Engineer: The target is a DUF4411 family protein, and its site combines helices and loops bearing both basic and hydrophobic side chains.

Target sequence: MTALVSYSIDTSSIIHARRRAYPPDIFPSLWDRIEGLIQEHTLVATEEVLHELERQDDEIYRWASRQTEMFIPIDREIQPIVSGILLQHPNLIDVRRNRSGADPFVIALAIHRGSTVVTQEVPTNHPSRPHIPDVCAAVSIPCINILQLIREQGWSI

Starting minibinder, 85 residues: KMTREELIKEATKLFQEFVEEVKKENGDGDEDEIDELAITFSDLLELGGIRYILKWVEYLADEYDIDPEEKEKLKKRIKELLKEI

Predicted structure:
Amino acid sequence: MTALVSYSIDTSSIIHARRRAYPPDIFPSLWDRIEGLIQEHTLVATEEVLHELERQDDEIYRWASRQTEMFIPIDREIQPIVSGILLQHPNLIDVRRNRSGADPFVIALAIHRGSTVVTQEVPTNHPSRPHIPDVCAAVSIPCINILQLIREQGWSI
Amino acid sequence: KMTREELIKEATKLFQEFVEEVKKENGDGDEDEIDELAITFSDLLELGGIRYILKWVEYLADEYDIDPEEKEKLKKRIKELLKEI
């Protein structure tokens, strides 16, 4: 009856969390618990996130590749949702600033599964430069950061 | 020795000094990233664990391109504070 809460996480937030906000050397128990959510299929990502990790960070890509249950293939059900997001929010992709091309897929996966987006991005509140939280608000998808995930799970670190 | 409140004040000061050094070296280019780190600092205060905050700031000092002399001052002070815990 109550749906299991599940999460869709973006590329830059995995990198920021592992390199900046919650490095595993300092927060090993947090990452053990995140991996638990991955193993339970509660925390997922579009396969586009894995492709972007491969291009951006060899060490994080190796970690992500070991998370065999994490990455959801792109299929026919996701592609129309991605197209709709890009039609309404074309500036979500900003190749000049090296912004993630996976972001529309992250949001589309959350729409398709009825899940929550997990991102460390901060809203711009500026339509010409939207970040993931701005688009999530526009399409009525819950968007939380990693602290909020910790609190929803009831974890201590 | 030092109280929790005194340790929080010192950790906050060190984080603010780190942020100022990042701004000197990178200008406004890192503004969004700095905002995310400040949120994380606030989150870590709510979660507790001054030892984690100090280790985290030490880690950040190594990860960012800041003035080497200021980096070593920060790291030295952090190590002194970690001994107080």
């Amino acid at each position: 009856m109550t749906a299991l809460v599940s999460y869709s996480i973006d590329t830059s937030s995995i990198i920021h969390a592992r390199r900046r906000a919650y490095p595993p050397d300092i927060f090993p128990s947090l990452w053990d618990r995140i991996e638990g959510l991955i193993q339970e299929h509660t925390l997922v990502a579009t396969e586009e996130v894995l492709h972007e990790l491969e291009r951006q960070d060899d060490e994080i890509y190796r970690w992500a590749s070991r998370q065999t249950e994490m990455f959801i293939p792109i299929d026919r059900e996701i592609q129309p949702i991605v197209s709709g997001i890009l039609l309404q929010h074309p500036n979500l992709i900003d190749v000049r600033r090296n912004r993630s091309g996976a972001d529309p897929f992250v949001i589309a996966l959350a729409i398709h599964r009825g899940s929550t987006v997990v991102t460390q991005e901060v809203p711009t509140n500026h339509p010409s430069r939207p970040h993931i939280p701005d688009v999530c608000a526009a399409v009525s998808i819950p968007c939380i950061n990693i602290l909020q995930l910790i609190r929803e799970q009831g974890w201590s670190i | 020795k030092m109280t929790r409140e005194e340790l929080i004040k010192e950790a906050t000061k060190l984080f603010q000094e780190f942020v100022e050094e990042v701004k000197k070296e990178n200008g406004d280019g890192d503004e969004d990233e700095i905002d995310e780190l400040a949120i994380t600092f606030s989150d870590l205060l709510e979660l507790g664990g001054i030892r984690y905050i100090l280790k985290w700031v030490e880690y950040l000092a190594d990860e960012y391109d800041i003035d080497p002399e200021e980096k070593e001052k920060l790291k030295k002070r952090i190590k002194e504070l970690l001994k107080e815990i």

Analyst: The binder's second and third helices face target residues from H16 to F27, along with L147, R151 and I157. All structures and outcomes here are computed predictions, not measurements. Each mutant is compared with the baseline, the best design so far.

Engineer: Is binding gained or reduced with L44T and E46N?

Analyst: Greatly reduced, in the prediction. On helix 2, L44 rests against target F27 and E46 pairs with target R151. The mutant has no reliable placement. Threonine may cover the aromatic ring poorly, but the two effects can't be separated.

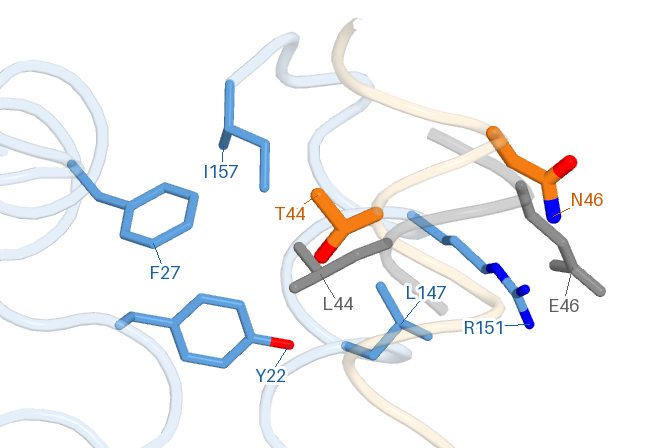
L44T and E46N, with old side chains gray, new ones orange, and target Y22, F27, L147, R151 and I157 blue. Dashes in these pictures mark polar contacts in a single prediction; the discussion ignores those that don't recur across predictions.

Engineer: Does the Q16N mutant hold the target more tightly?

Analyst: Seemingly not; its predicted grip stays similar, so the baseline stands. Neither amide at this helix 1 position makes a lasting target contact.

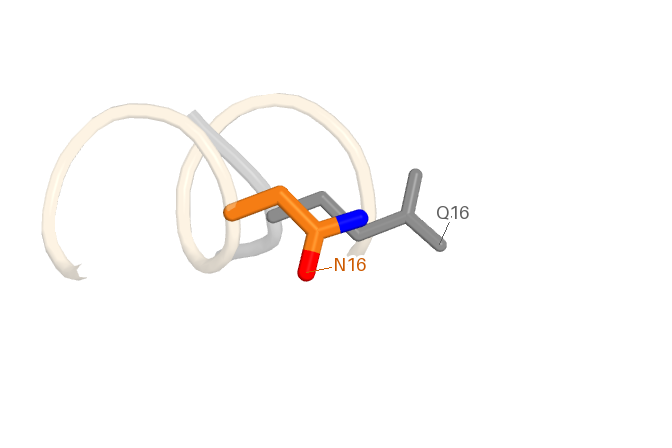
Q16N, with no target residue close enough to draw.

Engineer: Gain, loss or no change from L47V, K55Y and E63W?

Analyst: A large predicted loss. In the baseline, L47 on helix 2 touches target L147 and I157, while on helix 3, K55 meets target I26 and E63 pairs with target R20. The mutant's docking is uncertain. Valine's shorter reach or the added aromatic bulk could be responsible.

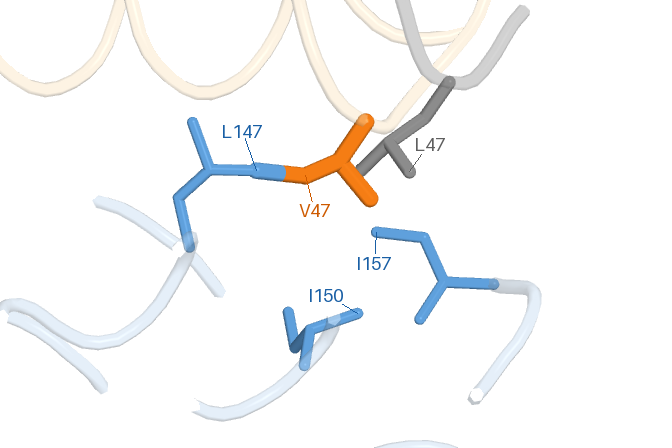
L47V beside target L147, I150 and I157.

Engineer: Suppose E46D and K55S were introduced. What would happen to binding?

Analyst: It is predicted to weaken, with no dependable bound arrangement. Both side chains shorten: the acid facing target R151 and the lysine lying against target I26. Serine probably can't replace lysine's hydrocarbon stem, though that effect isn't isolated.

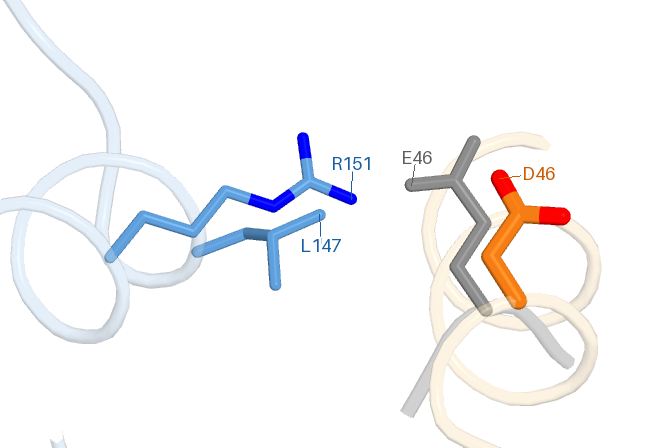
E46D beside target L147 and R151.

Engineer: Do L44A, E63D and Y64E leave the target bound more firmly?

Analyst: No, less firmly, as modelled, and the binding geometry is unresolved. Alanine removes most of the side chain that meets target F27. E63 and the loop residue Y64 both engage target R20, and extra negative charge there apparently doesn't rescue this combination.

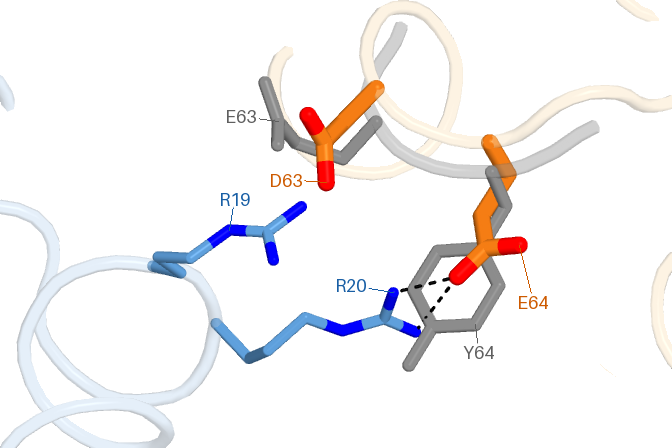
E63D and Y64E beside target R19 and R20.

Engineer: Is binding gained or reduced with E46V, Y52R and E63K?

Analyst: Predicted binding drops sharply, and no convincing complex emerges. The acids pairing with target R151 and R20 disappear, as does the helix 3 tyrosine against target F27. New positive charges may be unwelcome at this arginine-rich site.

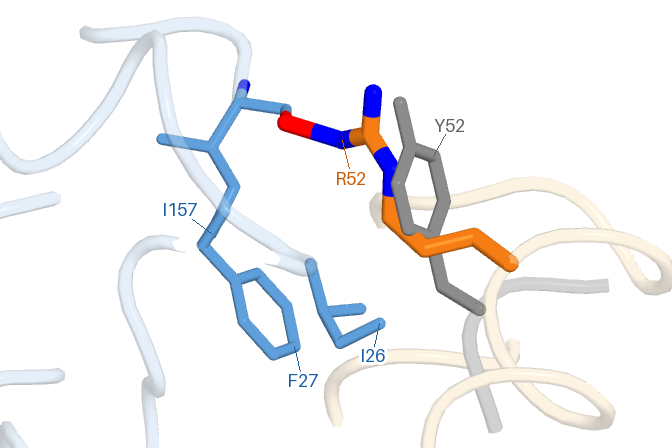
Y52R beside target I26, F27 and I157.

Engineer: Does the mutant with E36D, D43N and Y64M hold on more tightly?

Analyst: Its modelled grip stays similar, so these aren't kept. On helix 2, D36 still touches target H16 but loses the hydrogen bond to it and the contact with target Q120. N43 stays against target L147, and M64 against target R20. Binder W56 also loses its bond to the backbone of target A21. The preserved packing may be enough.

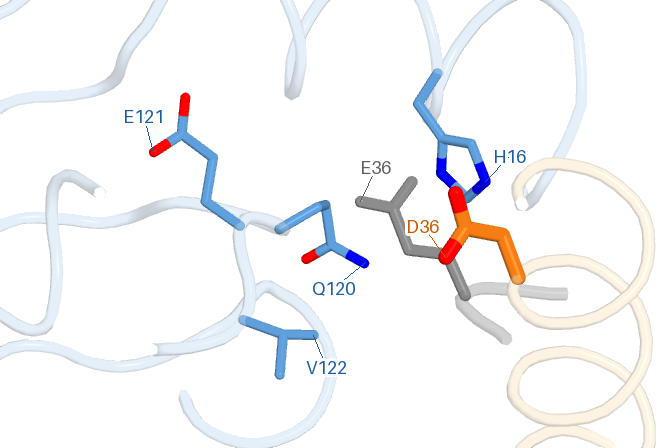
E36D beside target H16 and Q120.

Engineer: Gain, loss or no change from E36P and Y59N?

Analyst: A large computed loss, leaving the binder's position uncertain. E36 normally hydrogen-bonds to target H16, while Y59 on helix 3 bonds to the backbone of target R19 and covers target P23. Proline may distort helix 2, and asparagine probably lacks tyrosine's reach.

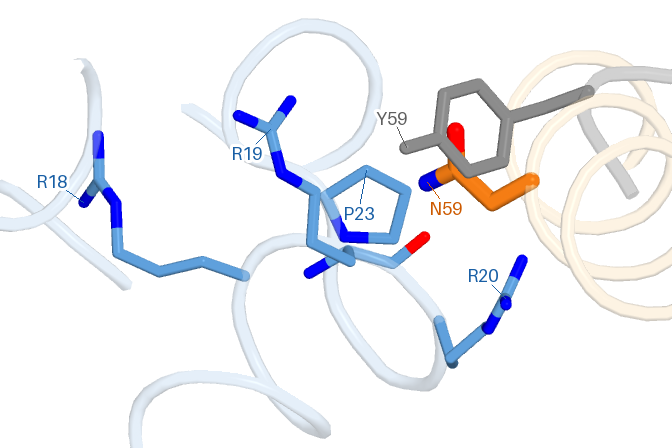
Y59N laid onto the earlier design's pose, beside target R19, R20 and P23.

Engineer: Suppose T40V, W56M and E63Q were introduced. What would happen?

Analyst: Binding is expected to weaken greatly, with no trustworthy docking. T40 on helix 2 meets target A21 and Y22. W56 on helix 3 lies against target P23 and F27 and bonds to the target backbone at R20 and A21. Methionine lacks that ring and its hydrogen-bond donor, but Q63 also gives up the charge facing target R20, so the cause is unsettled.

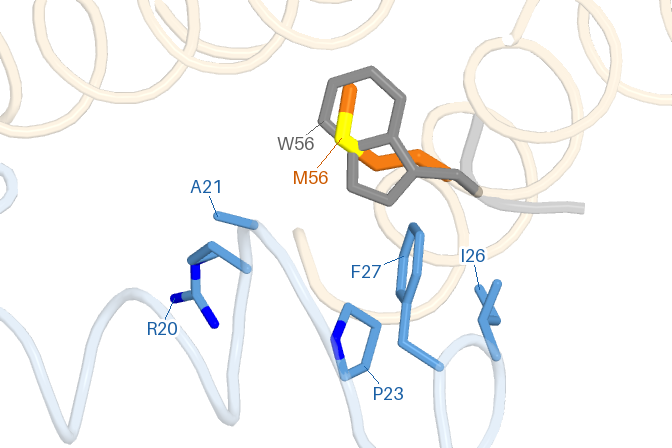
W56M beside target R20, A21, P23 and F27.

Engineer: I'm curious whether L44Y and Y59W leave the target bound more firmly.

Analyst: No, far less firmly in the prediction, which can't place the mutant reliably. Tyrosine may crowd target F27 where leucine fits, and tryptophan lacks the hydroxyl that likely reaches the backbone of target R19.

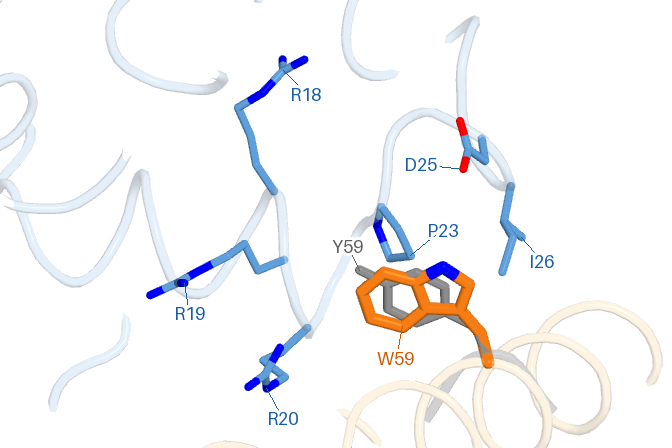
Y59W beside target R19, P23 and I26.

Engineer: Is binding gained or reduced with Y59L alone?

Analyst: Greatly reduced, as computed, with no well-defined complex. This single mutation isolates Y59. Leucine is hydrophobic, but its side chain can neither bond to the backbone of target R19 nor lay a ring on target P23. Tyrosine's combination of ring and polar tip seems to matter.

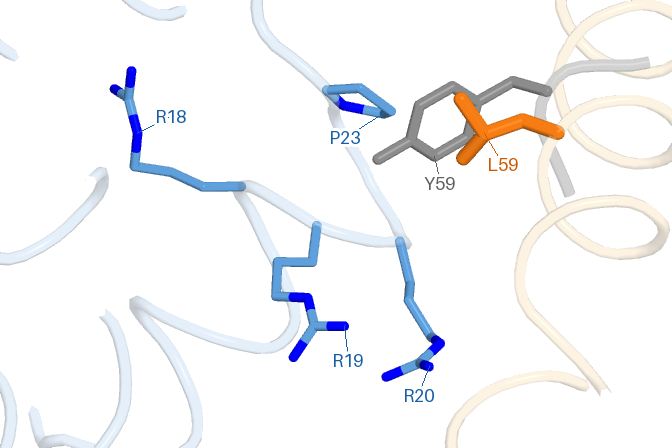
Y59L beside target R19, R20 and P23.

Engineer: Does the mutant with E33R, L44F and Y64F hold on more tightly?

Analyst: Seemingly not; its predicted grip loosens greatly and its placement is unclear. E33 on helix 2 forms a salt bridge with target R20, which arginine would probably repel. Added bulk against target F27, or the missing hydroxyl near target R20, could also contribute.

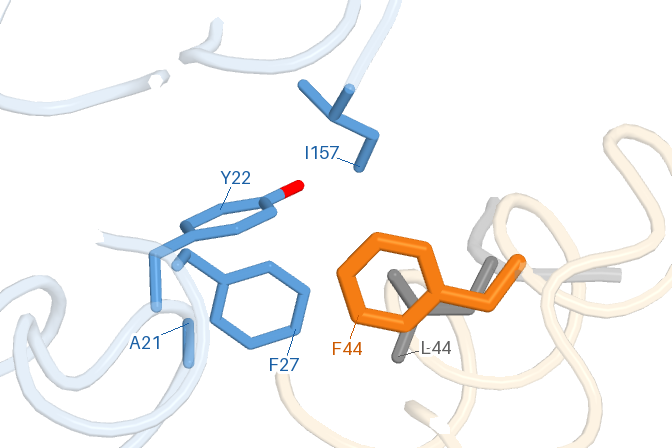
L44F laid onto the earlier design's pose, beside target Y22, F27 and I157.

Engineer: Gain, loss or no change from E33D and T40I?

Analyst: A predicted gain, and this becomes the baseline. D33 keeps the salt bridge to target R20 with a shorter side chain. Where T40 touches target A21 and Y22, I40 touches target H16 and A21. Its larger nonpolar surface may fill that space better, though either mutation could be responsible.

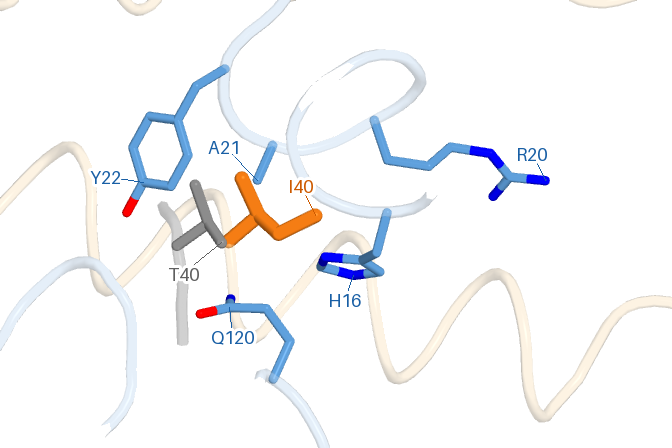
T40I beside target H16, A21 and Y22.

Engineer: Suppose Y52Q were introduced. What would happen to binding?

Analyst: It is predicted to improve, and Q52 is carried forward. In the baseline, Y52 rests on target I26, F27 and I157. Glutamine keeps the first two contacts and hydrogen-bonds to the backbone of target I157. Its flexible amide plausibly satisfies a polar group at the edge of this hydrophobic patch.

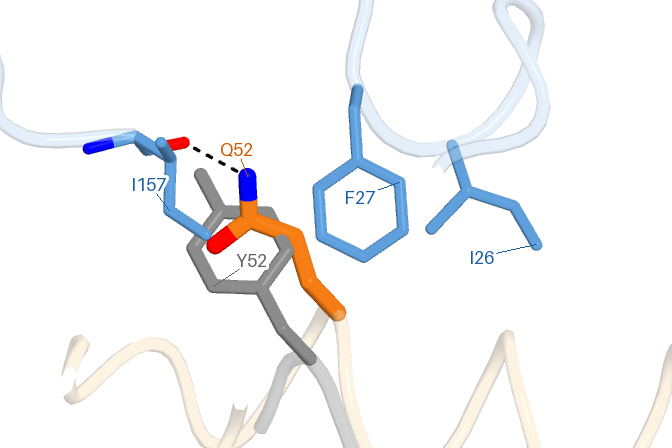
Y52Q beside target I26, F27 and I157.

Engineer: Do E36Y and E46H leave the target bound more firmly than the baseline does?

Analyst: No, about as firmly, as modelled, so neither is kept. Y36 spreads across target H16, A21, Y22, Q120, N145 and L147, bonding to the last one's backbone. It gives up the hydrogen bond to target H16 and the salt bridge E36 now makes with target R20, while H46 lets go of target R151. Nearby contacts shift too: binder I39 replaces D43 and L47 against target L147. The gains and losses may cancel.

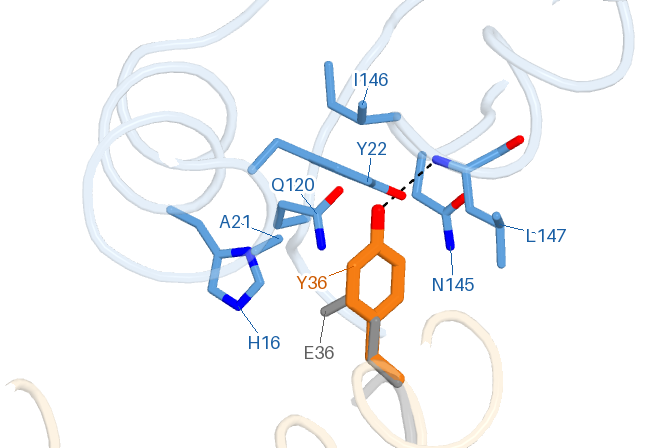
E36Y, with the old binder laid onto the new pose, beside target H16, Y22, Q120 and L147.

Engineer: Is binding gained or reduced with E46D and Q52H?

Analyst: Reduced, in the prediction. D46 still pairs with target R151, and H52 retains glutamine's packing on target I26 and F27 and its bond to the backbone of target I157. The contacts don't explain the decline.

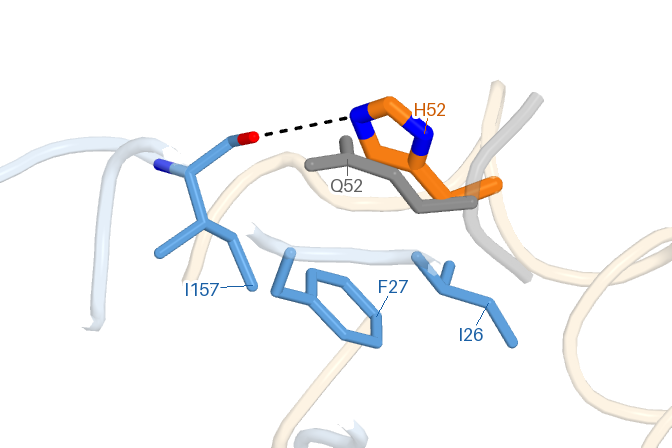
Q52H beside target I26, F27 and I157.

Engineer: Does the mutant with V22L, E36D and E46G hold on more tightly?

Analyst: Seemingly yes; predicted binding improves, and all three are kept. Binder position 22, on helix 1, has no lasting target contact before or after. D36 preserves the hydrogen bond and packing with target H16 and the salt bridge to target R20, which binder L37 now touches too. G46 drops the bridge to target R151, suggesting that it is dispensable. The shorter acid may suit this baseline, but no mutation earns the credit alone.

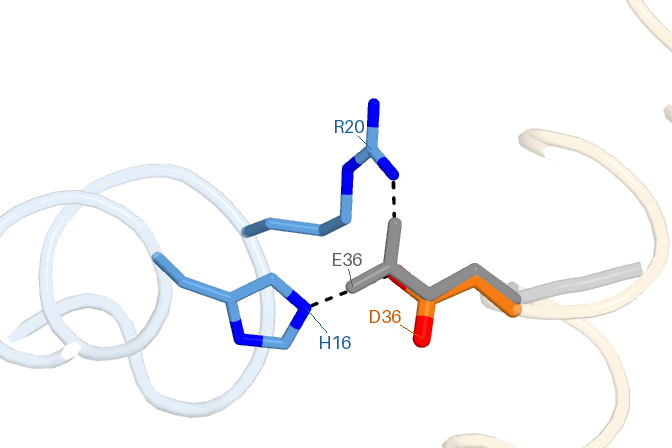
E36D beside target H16 and R20.

Engineer: Which design is best overall?

Analyst: That mutant, which carries V22L, E33D, E36D, T40I, E46G and Y52Q. It is predicted to bind far better than the start, with a confidently modelled interface.

Final sequence: KMTREELIKEATKLFQEFVEELKKENGDGDEDDIDDLAIIFSDLLGLGGIRQILKWVEYLADEYDIDPEEKEKLKKRIKELLKEI

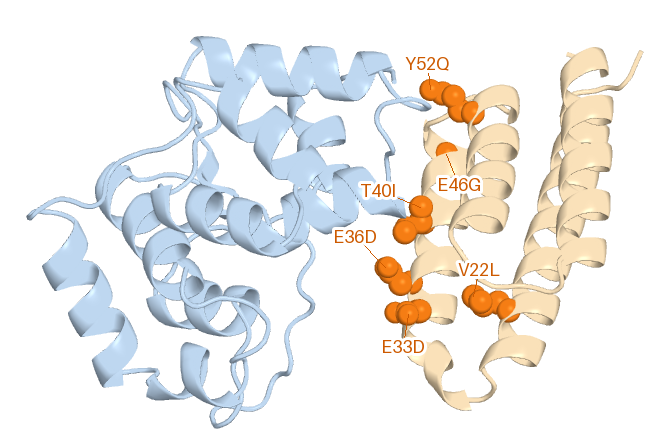
The final complex, with the target pale blue, the binder pale orange and side chains that differ from the start as orange spheres.

Engineer: What does this target want from a binder?

Analyst: On helix 2, the predictions favor short acids at 33 and 36 around target R20, with D36 also bonding to target H16. Aliphatic side chains continue the interface: L37 against target R20, I40 against target H16, R20 and A21, L44 against target Y22 and F27, and L47 against target L147, I150 and I157.

On helix 3, they favor side chains that both pack and hydrogen-bond to the target backbone: Q52 bonds to target I26 and I157, W56 to target R20, and Y59 to target R19. Single mutations support Q52 and Y59, while the other preferences rest on combinations and contacts.

The predictions argue against replacing Y59 and, less directly, against resizing L44, removing W56's ring, putting proline in helix 2 or placing positive charge near target R20. They favor well-fitted contacts over simply having more of them.